# An antibody Fv against a Rap1a immunity protein domain

A tryptophan on a helix lay at the heart of the modelled binding site on the target, a Rap1a immunity protein domain-containing protein from Alphaproteobacteria. Nothing was measured in a lab: the structures were predicted, and each effect was judged by calculation.

Target sequence: MRSVLIAAIATAGITGAAQADNYKAMDLMSPCQEADNSARWGEAAETECEQYINGFVAALKATGNAGAGSMICPPEQNTPDEVRWAFMRWVHQDFSPRREMHASEALMETMKEAFPCN

Starting Fv: VH: EVQLVESGGGLVKPGGSLKLSCTASGFTFSNYNMSWVRQTPEKRLEWVAFINSNGTKKYYPDTVKGRFTISRDNAENTLYLQMSSLKSEDTAIYYCARELRYHFDYWGLGTTLTVSS VL: DIQMTQSPSSLSASLGGRVTITCKASQDIYKFVAWYQHKPGKGPRLLIHYSSKLQPGIPSRFSGSGSGRDYSFSISNLEPEDVATYYCLQSLVGYSFGAGTKLELK

A model of the two together, with the target as the first chain:
Amino acid sequence: MRSVLIAAIATAGITGAAQADNYKAMDLMSPCQEADNSARWGEAAETECEQYINGFVAALKATGNAGAGSMICPPEQNTPDEVRWAFMRWVHQDFSPRREMHASEALMETMKEAFPCN
Amino acid sequence: EVQLVESGGGLVKPGGSLKLSCTASGFTFSNYNMSWVRQTPEKRLEWVAFINSNGTKKYYPDTVKGRFTISRDNAENTLYLQMSSLKSEDTAIYYCARELRYHFDYWGLGTTLTVSS
Amino acid sequence: DIQMTQSPSSLSASLGGRVTITCKASQDIYKFVAWYQHKPGKGPRLLIHYSSKLQPGIPSRFSGSGSGRDYSFSISNLEPEDVATYYCLQSLVGYSFGAGTKLELK
Repeated sequence: MRSVLIAAIATAGITGAAQADNYKAMDLMSPCQEADNSARWGEAAETECEQYINGFVAALKATGNAGAGSMICPPEQNTPDEVRWAFMRWVHQDFSPRREMHASEALMETMKEAFPCN
Repeated sequence: EVQLVESGGGLVKPGGSLKLSCTASGFTFSNYNMSWVRQTPEKRLEWVAFINSNGTKKYYPDTVKGRFTISRDNAENTLYLQMSSLKSEDTAIYYCARELRYHFDYWGLGTTLTVSS
Repeated sequence: DIQMTQSPSSLSASLGGRVTITCKASQDIYKFVAWYQHKPGKGPRLLIHYSSKLQPGIPSRFSGSGSGRDYSFSISNLEPEDVATYYCLQSLVGYSFGAGTKLELK
């Protein structure tokens, strides 16, 4: 029982790499660009962008990778909006390769550039 | 009410130095990136310096790099521009500008620098 | 460096009319464009950012559009207070302003 469960868990865990690669910077870019631009996509697009960014920032804080003494100091006011604008700008500064990055890696590079600590 | 008040402009000879100040009020200064932007006598607008909210990133165009230094004192809500090796083409009105979403949303009234023999 | 070519350099128009000003970027700038109004003795005033987003407190008769390299700014129902010089700004890589458009009333 225990050996079979461990083997099954290890085999199932391998699928994470392909799924982790599926959400690219361009996939996050779409809802982030549309968040303020059209009544047609309105609150739903804004919610997807905001929730991804808020979750990313919360994970950095929870793991000790954000705040004083770390490399990244997220904005304290209007966090999802400021990170969204920094992300859109950063990706477009070198769009061809950056659009293909994992969204979380693009956000990490964005925050290192835009929101460094001392 | 957001206010930005520049000071320290004046008449300087070529090769001279001058330090501009900008006092900010009506917002949390330490949350915002800041820039200096100048208007030439020909009425062109030119960005000349950028500093991020905590002062760890500073950027300059090639026209002033090595001669101008932007700095900030977040405890005093004050932005600075130290200018050296001044040239006649540095003659301009210098504006303090607050950055939001990578655009300058509030500007001061400006302070005038004249570089003349 | 990203260059912004602004046209025309000057305009003359009647009260209540409509004017359009254009800026062309030397490369794609992905809507990182702002439009400013500048009157003598004052600091520039942000009207529009991200190509089309109206700044709070700015009347809806001001509008902007564009994508890629080509951007436009329009004023409808012209009023005397609209006499000013108008500038575009790209903010994708550094900051570059257009040369400006002086608006006068007939």

HC and LC mark the binder's heavy and light chains, numbered sequentially rather than by an antibody scheme. At the start, target Trp85 was surrounded by HC Arg101 and Tyr102 and by LC Phe32, Tyr50 and Lys53. Each design was made from, and compared with, the baseline, meaning the best design so far.

## The CDR3 loops and their neighbors

LC p.Leu92Asn, in CDR-L3, was strongly disfavored by the calculation. The leucine had rested against target His92 and Gln93, its backbone hydrogen-bonding to target Arg89 and Gln93. With asparagine, no reliable pose emerged, which suggested that the nonpolar side chain helped seat this backbone.

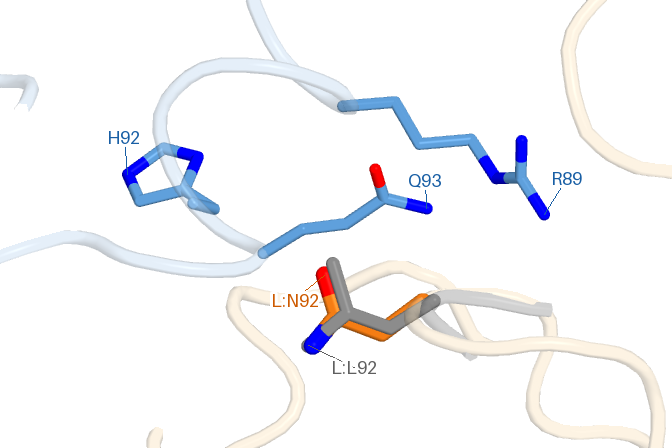
LC p.Leu92Asn is overlaid on the baseline pose near target Arg89, His92 and Gln93, with the old side chain gray, the new one orange and target residues blue. Only one of the repeated predictions is pictured each time, with dashes for its possible hydrogen bonds; a bond that most other predictions lack is treated as absent in the text.

The calculation favored HC p.Arg101His, in CDR-H3, and this became the baseline. Arginine had formed a salt bridge with target Asp81. Histidine kept the packing on target Trp85 and hydrogen-bonded to Asp81, Glu82 and Trp85 itself. Its compact ring, able to donate and accept hydrogen bonds, probably fitted this acidic edge better.

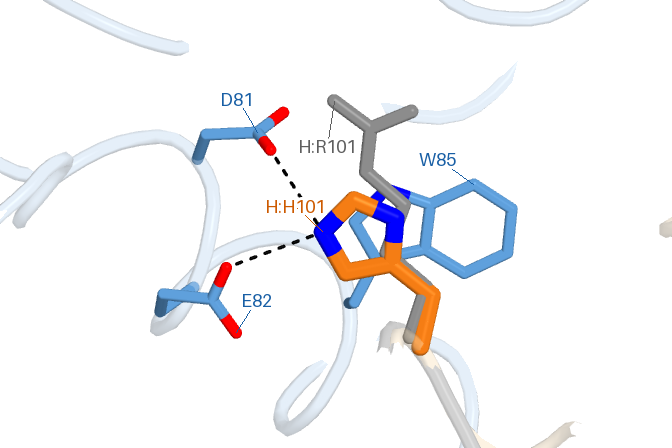
HC p.Arg101His is shown with target Asp81, Glu82 and Trp85.

Pairing HC p.Thr56Ile in CDR-H2 with HC p.Tyr102His in CDR-H3 was strongly disfavored. Threonine had touched target Asn118, and tyrosine had lain across target Trp85, Ala86 and Arg89. The Fv docked differently, leaving isoleucine without a lasting partner and histidine against target Asp36 and Arg40, hydrogen-bonded to the aspartate.

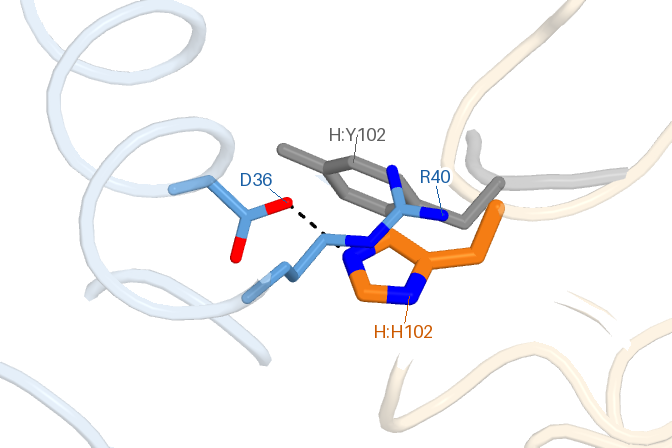
HC p.Tyr102His appears beside target Asp36 and Arg40, with the old binder overlaid on the new pose.

HC p.Tyr102Asp, made alone, was also heavily disfavored. The Fv could no longer be placed with confidence. A short, charged side chain presumably could not replace the broad ring covering target Trp85 and Ala86, even with the positive Arg89 nearby.

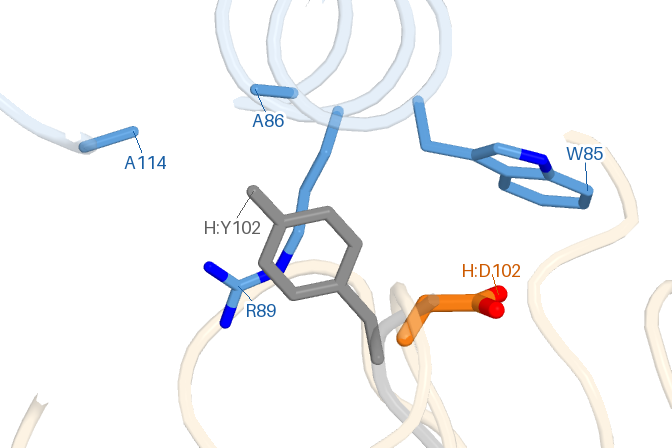
HC p.Tyr102Asp is overlaid on the baseline pose beside target Trp85, Ala86 and Arg89.

## CDR-H2 and the aromatic face

A design combining HC p.Lys57Ile in CDR-H2 with LC p.Tyr30Leu in CDR-L1 was strongly disfavored. Lysine's salt bridge to target Glu113 and contact with Pro116 gave way to simple packing on Glu113. Leucine touched target Gln33 and His92, whereas tyrosine had covered His92 and Phe95. The pose shifted: HC Asn52 gained a hydrogen bond to the target backbone, but HC Asn54 lost its own, and HC His101 lost its bond to target Asp81.

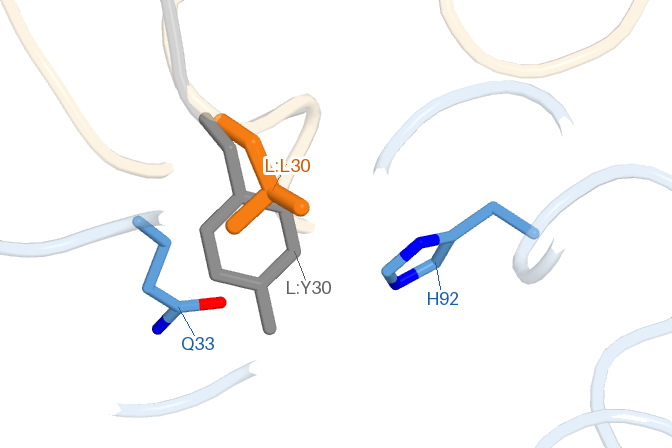
LC p.Tyr30Leu appears with target Gln33 and His92, the old binder overlaid on the new pose.

The calculation sharply disfavored HC p.Thr56Gly together with HC p.Tyr102Arg. In a different pose, glycine made no consistent contact, and arginine left the tyrosine's patch for a salt bridge with target Asp36, close to the like charges of target Arg40 and Arg84. Losing the tyrosine was a plausible cause, though not isolated here.

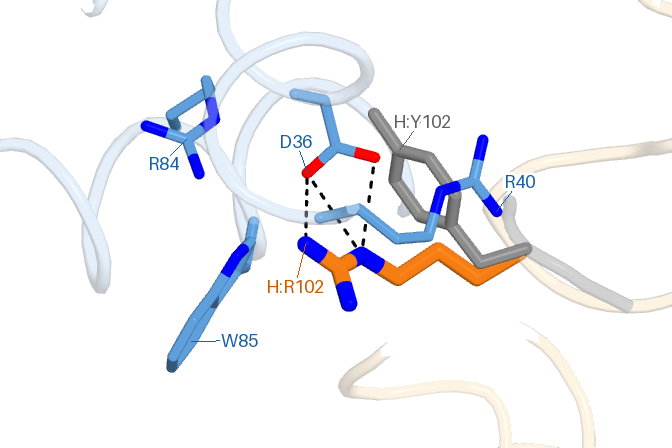
HC p.Tyr102Arg appears with target Asp36, Arg40 and Arg84, the old binder overlaid on the new pose.

LC p.Phe32Met, p.Tyr50Phe and p.Ser91Thr, one in each light-chain CDR, were disfavored by a wide margin. In the baseline, LC Phe32 had nestled against target Trp85, Met88 and Arg89, LC Tyr50 had flanked that tryptophan, and the LC Ser91 backbone had hydrogen-bonded to that arginine. Although chemically mild, the changes together left no dependable pose, perhaps because this core required a close match of shape.

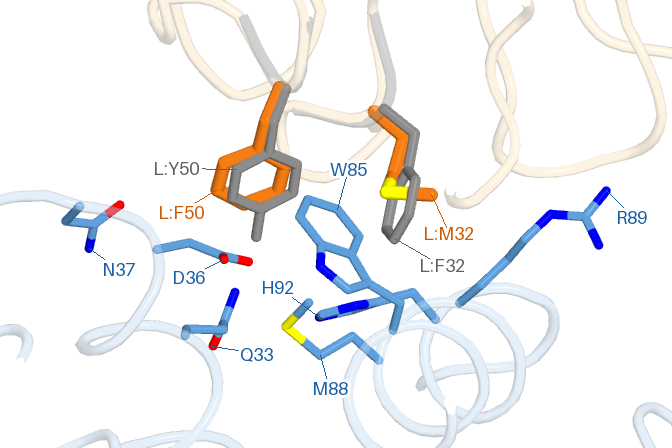
LC p.Phe32Met and p.Tyr50Phe are overlaid on the baseline pose near target Trp85, Met88 and Arg89.

LC p.Tyr30Phe was neither favored nor disfavored, so the baseline stayed. Phenylalanine met target His92 and Phe95 just as tyrosine had, implying that the hydroxyl added little.

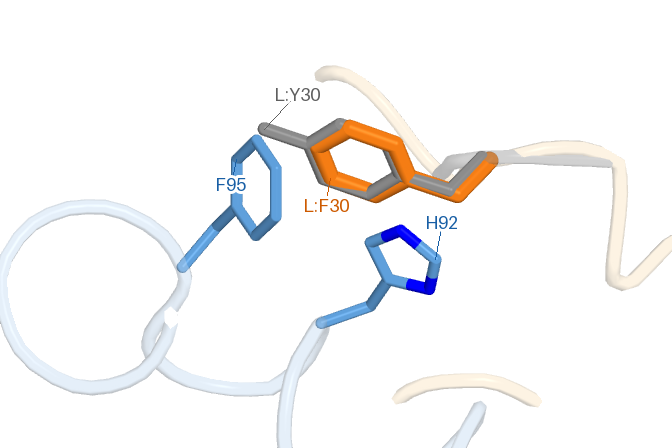
LC p.Tyr30Phe is shown with target His92 and Phe95.

Combining HC p.Tyr102Arg with LC p.Tyr50Lys and p.Ser91Phe was strongly disfavored. No trustworthy complex was predicted. Rings that had bordered target Trp85 became flexible cations, possibly repelled by target Arg89, while a bulky ring replaced the small serine whose backbone had held that arginine. Any of these could have contributed.

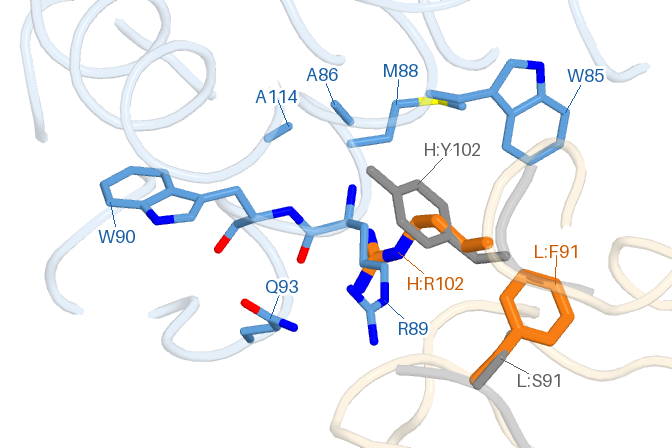
HC p.Tyr102Arg and LC p.Ser91Phe are overlaid on the baseline pose near target Trp85, Arg89 and Trp90.

The calculation heavily disfavored LC p.Tyr30Val. The pose became uncertain, probably because short, branched valine could not span target His92 and Phe95. A need for an aromatic ring would also fit the tolerated phenylalanine and the earlier leucine-containing design.

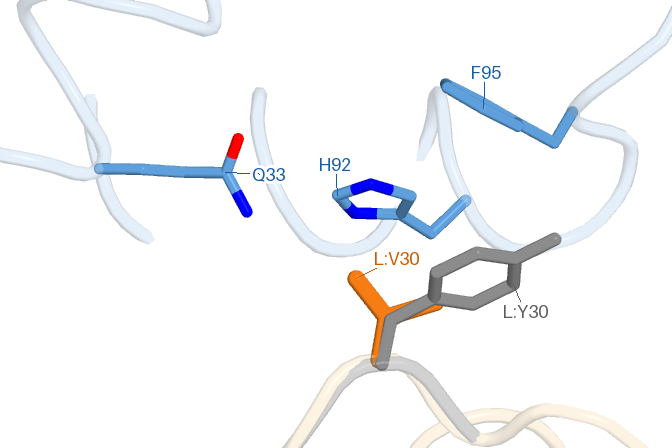
LC p.Tyr30Val is overlaid on the baseline pose near target Gln33, His92 and Phe95.

## The target's C-terminal loop and the rim of the site

HC p.Lys57Ile with LC p.Val93Ile, in CDR-L3, was favored, and both changes entered the baseline. HC Ile57 lay against target Ala114 and Pro116, giving up lysine's salt bridge to Glu113, and HC Tyr59 lost its hydrogen bond to that glutamate. LC Ile93 settled against target Gln93, which valine had only grazed. Closer packing may have outweighed the lost polar contacts, though neither change was tested alone.

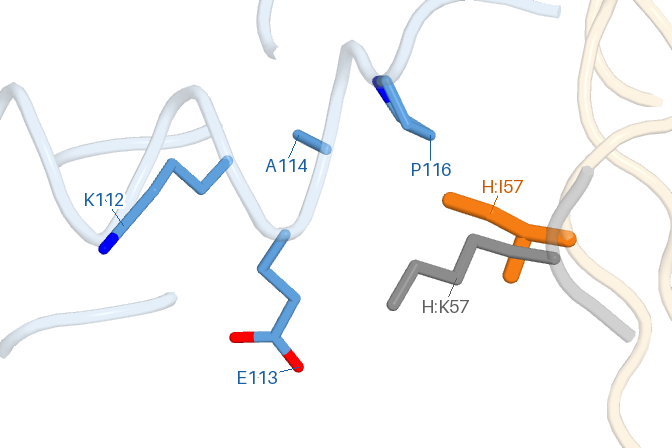
HC p.Lys57Ile is shown with target Glu113, Ala114 and Pro116.

The reversions HC p.Ile57Lys and p.His101Arg were together disfavored. The salt bridges to target Glu113 and Asp81 returned, as did the HC Tyr59 hydrogen bond, but they apparently did not make up for histidine's hydrogen bonds and isoleucine's packing. Charged groups pay a price for shedding water, which may explain why.

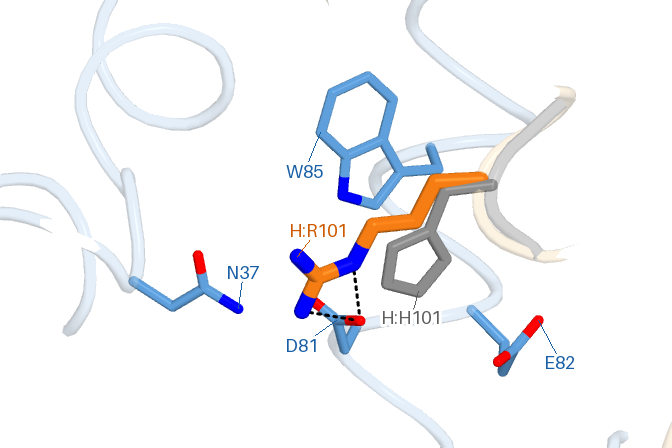
HC p.His101Arg is shown with target Asp81, Glu82 and Trp85.

A design carrying HC p.Asn52Leu and p.Asn54Gly in CDR-H2, plus LC p.Tyr30Phe, was strongly disfavored. It yielded no reliable pose. HC Asn52 had only brushed target Ala114 and Pro116, whereas HC Asn54 had hydrogen-bonded to that proline's backbone. Since the LC change had been neutral alone, losing one or both asparagines was the likelier cause.

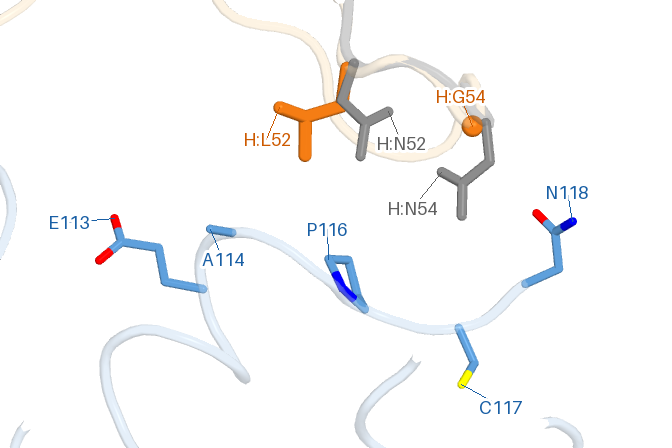
HC p.Asn52Leu and p.Asn54Gly are overlaid on the baseline pose near target Ala114, Pro116 and Asn118.

HC p.Ser53Arg in CDR-H2, HC p.His103Ser in CDR-H3 and LC p.Tyr30Phe were jointly favored and carried into the baseline. Arginine reached target Glu82 for a salt bridge, where serine had lacked a regular partner. HC position 103 made no lasting contact before or after, and LC Phe30 kept the packing on target His92 and Phe95. Elsewhere, HC Asn31 gained a hydrogen bond to target Gln77, framework LC His49 met target Trp85, and HC His101 lost its bond to target Glu82. The salt bridge may have helped, but its share could not be separated.

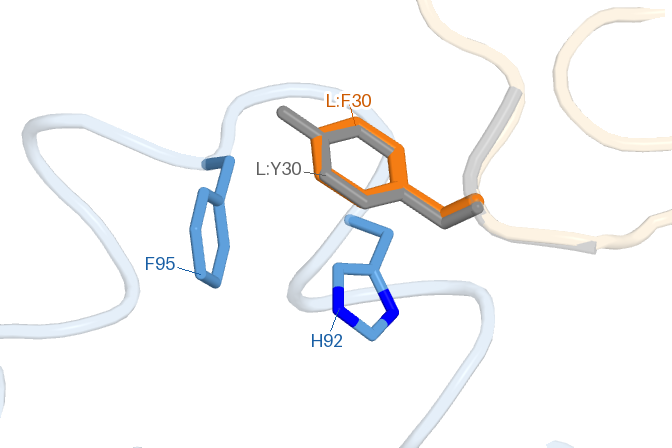
LC p.Tyr30Phe is drawn beside target His92 and Phe95.

The calculation strongly disfavored LC p.Phe30Tyr combined with LC p.Leu92Tyr. The Fv had no convincing placement. Either ring had served at LC position 30, so the likelier problem was fitting a large tyrosine where leucine had met target His92 and Gln93.

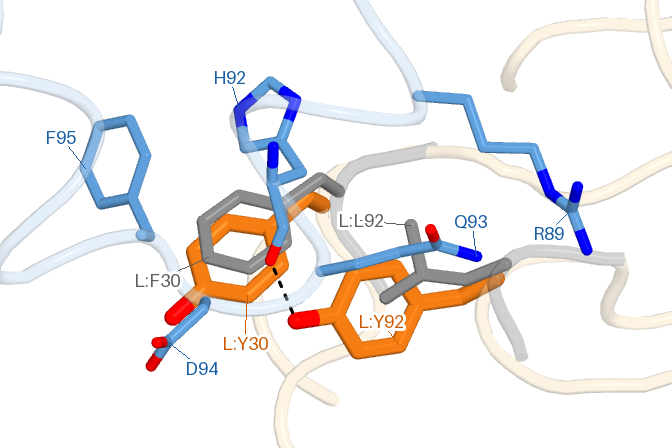
LC p.Leu92Tyr and p.Phe30Tyr are shown with target Arg89, His92, Gln93 and Phe95.

## The whole interface

The best design carried HC p.Ser53Arg, p.Lys57Ile, p.Arg101His and p.His103Ser with LC p.Tyr30Phe and p.Val93Ile. The calculation strongly favored it over the start, and its interface was predicted with confidence.

Final Fv: VH: EVQLVESGGGLVKPGGSLKLSCTASGFTFSNYNMSWVRQTPEKRLEWVAFINRNGTIKYYPDTVKGRFTISRDNAENTLYLQMSSLKSEDTAIYYCARELHYSFDYWGLGTTLTVSS VL: DIQMTQSPSSLSASLGGRVTITCKASQDIFKFVAWYQHKPGKGPRLLIHYSSKLQPGIPSRFSGSGSGRDYSFSISNLEPEDVATYYCLQSLIGYSFGAGTKLELK

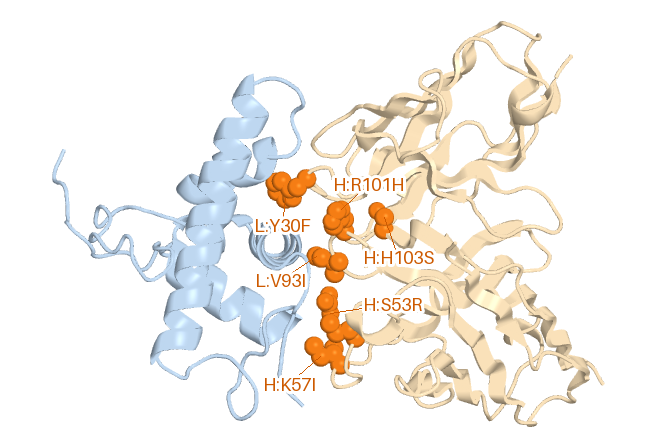
The final complex is shown with the target pale blue, the binder pale orange and side chains that differ from the start as orange spheres.

The predictions favored an aromatic core of HC Tyr102, LC Phe32 and LC Tyr50 around target Trp85, with HC His101 hydrogen-bonding at its acidic edge. Along target His92, Gln93 and Phe95, they favored tyrosine or phenylalanine at LC 30 and a medium-sized nonpolar leucine at LC 92. Support for the rim came only from combined changes: HC Asn54 and Ile57 at target Pro116, HC Arg53 at target Glu82, and LC Ile93 at target Gln93.

On these predictions, the things to avoid were replacing HC Tyr102, removing the ring at LC 30, and putting a small polar or bulky aromatic residue at LC 92. Altering several core residues or both HC Asn52 and Asn54 at once also featured in disfavored designs, and restoring salt bridges at the expense of packing and hydrogen bonds did not pay.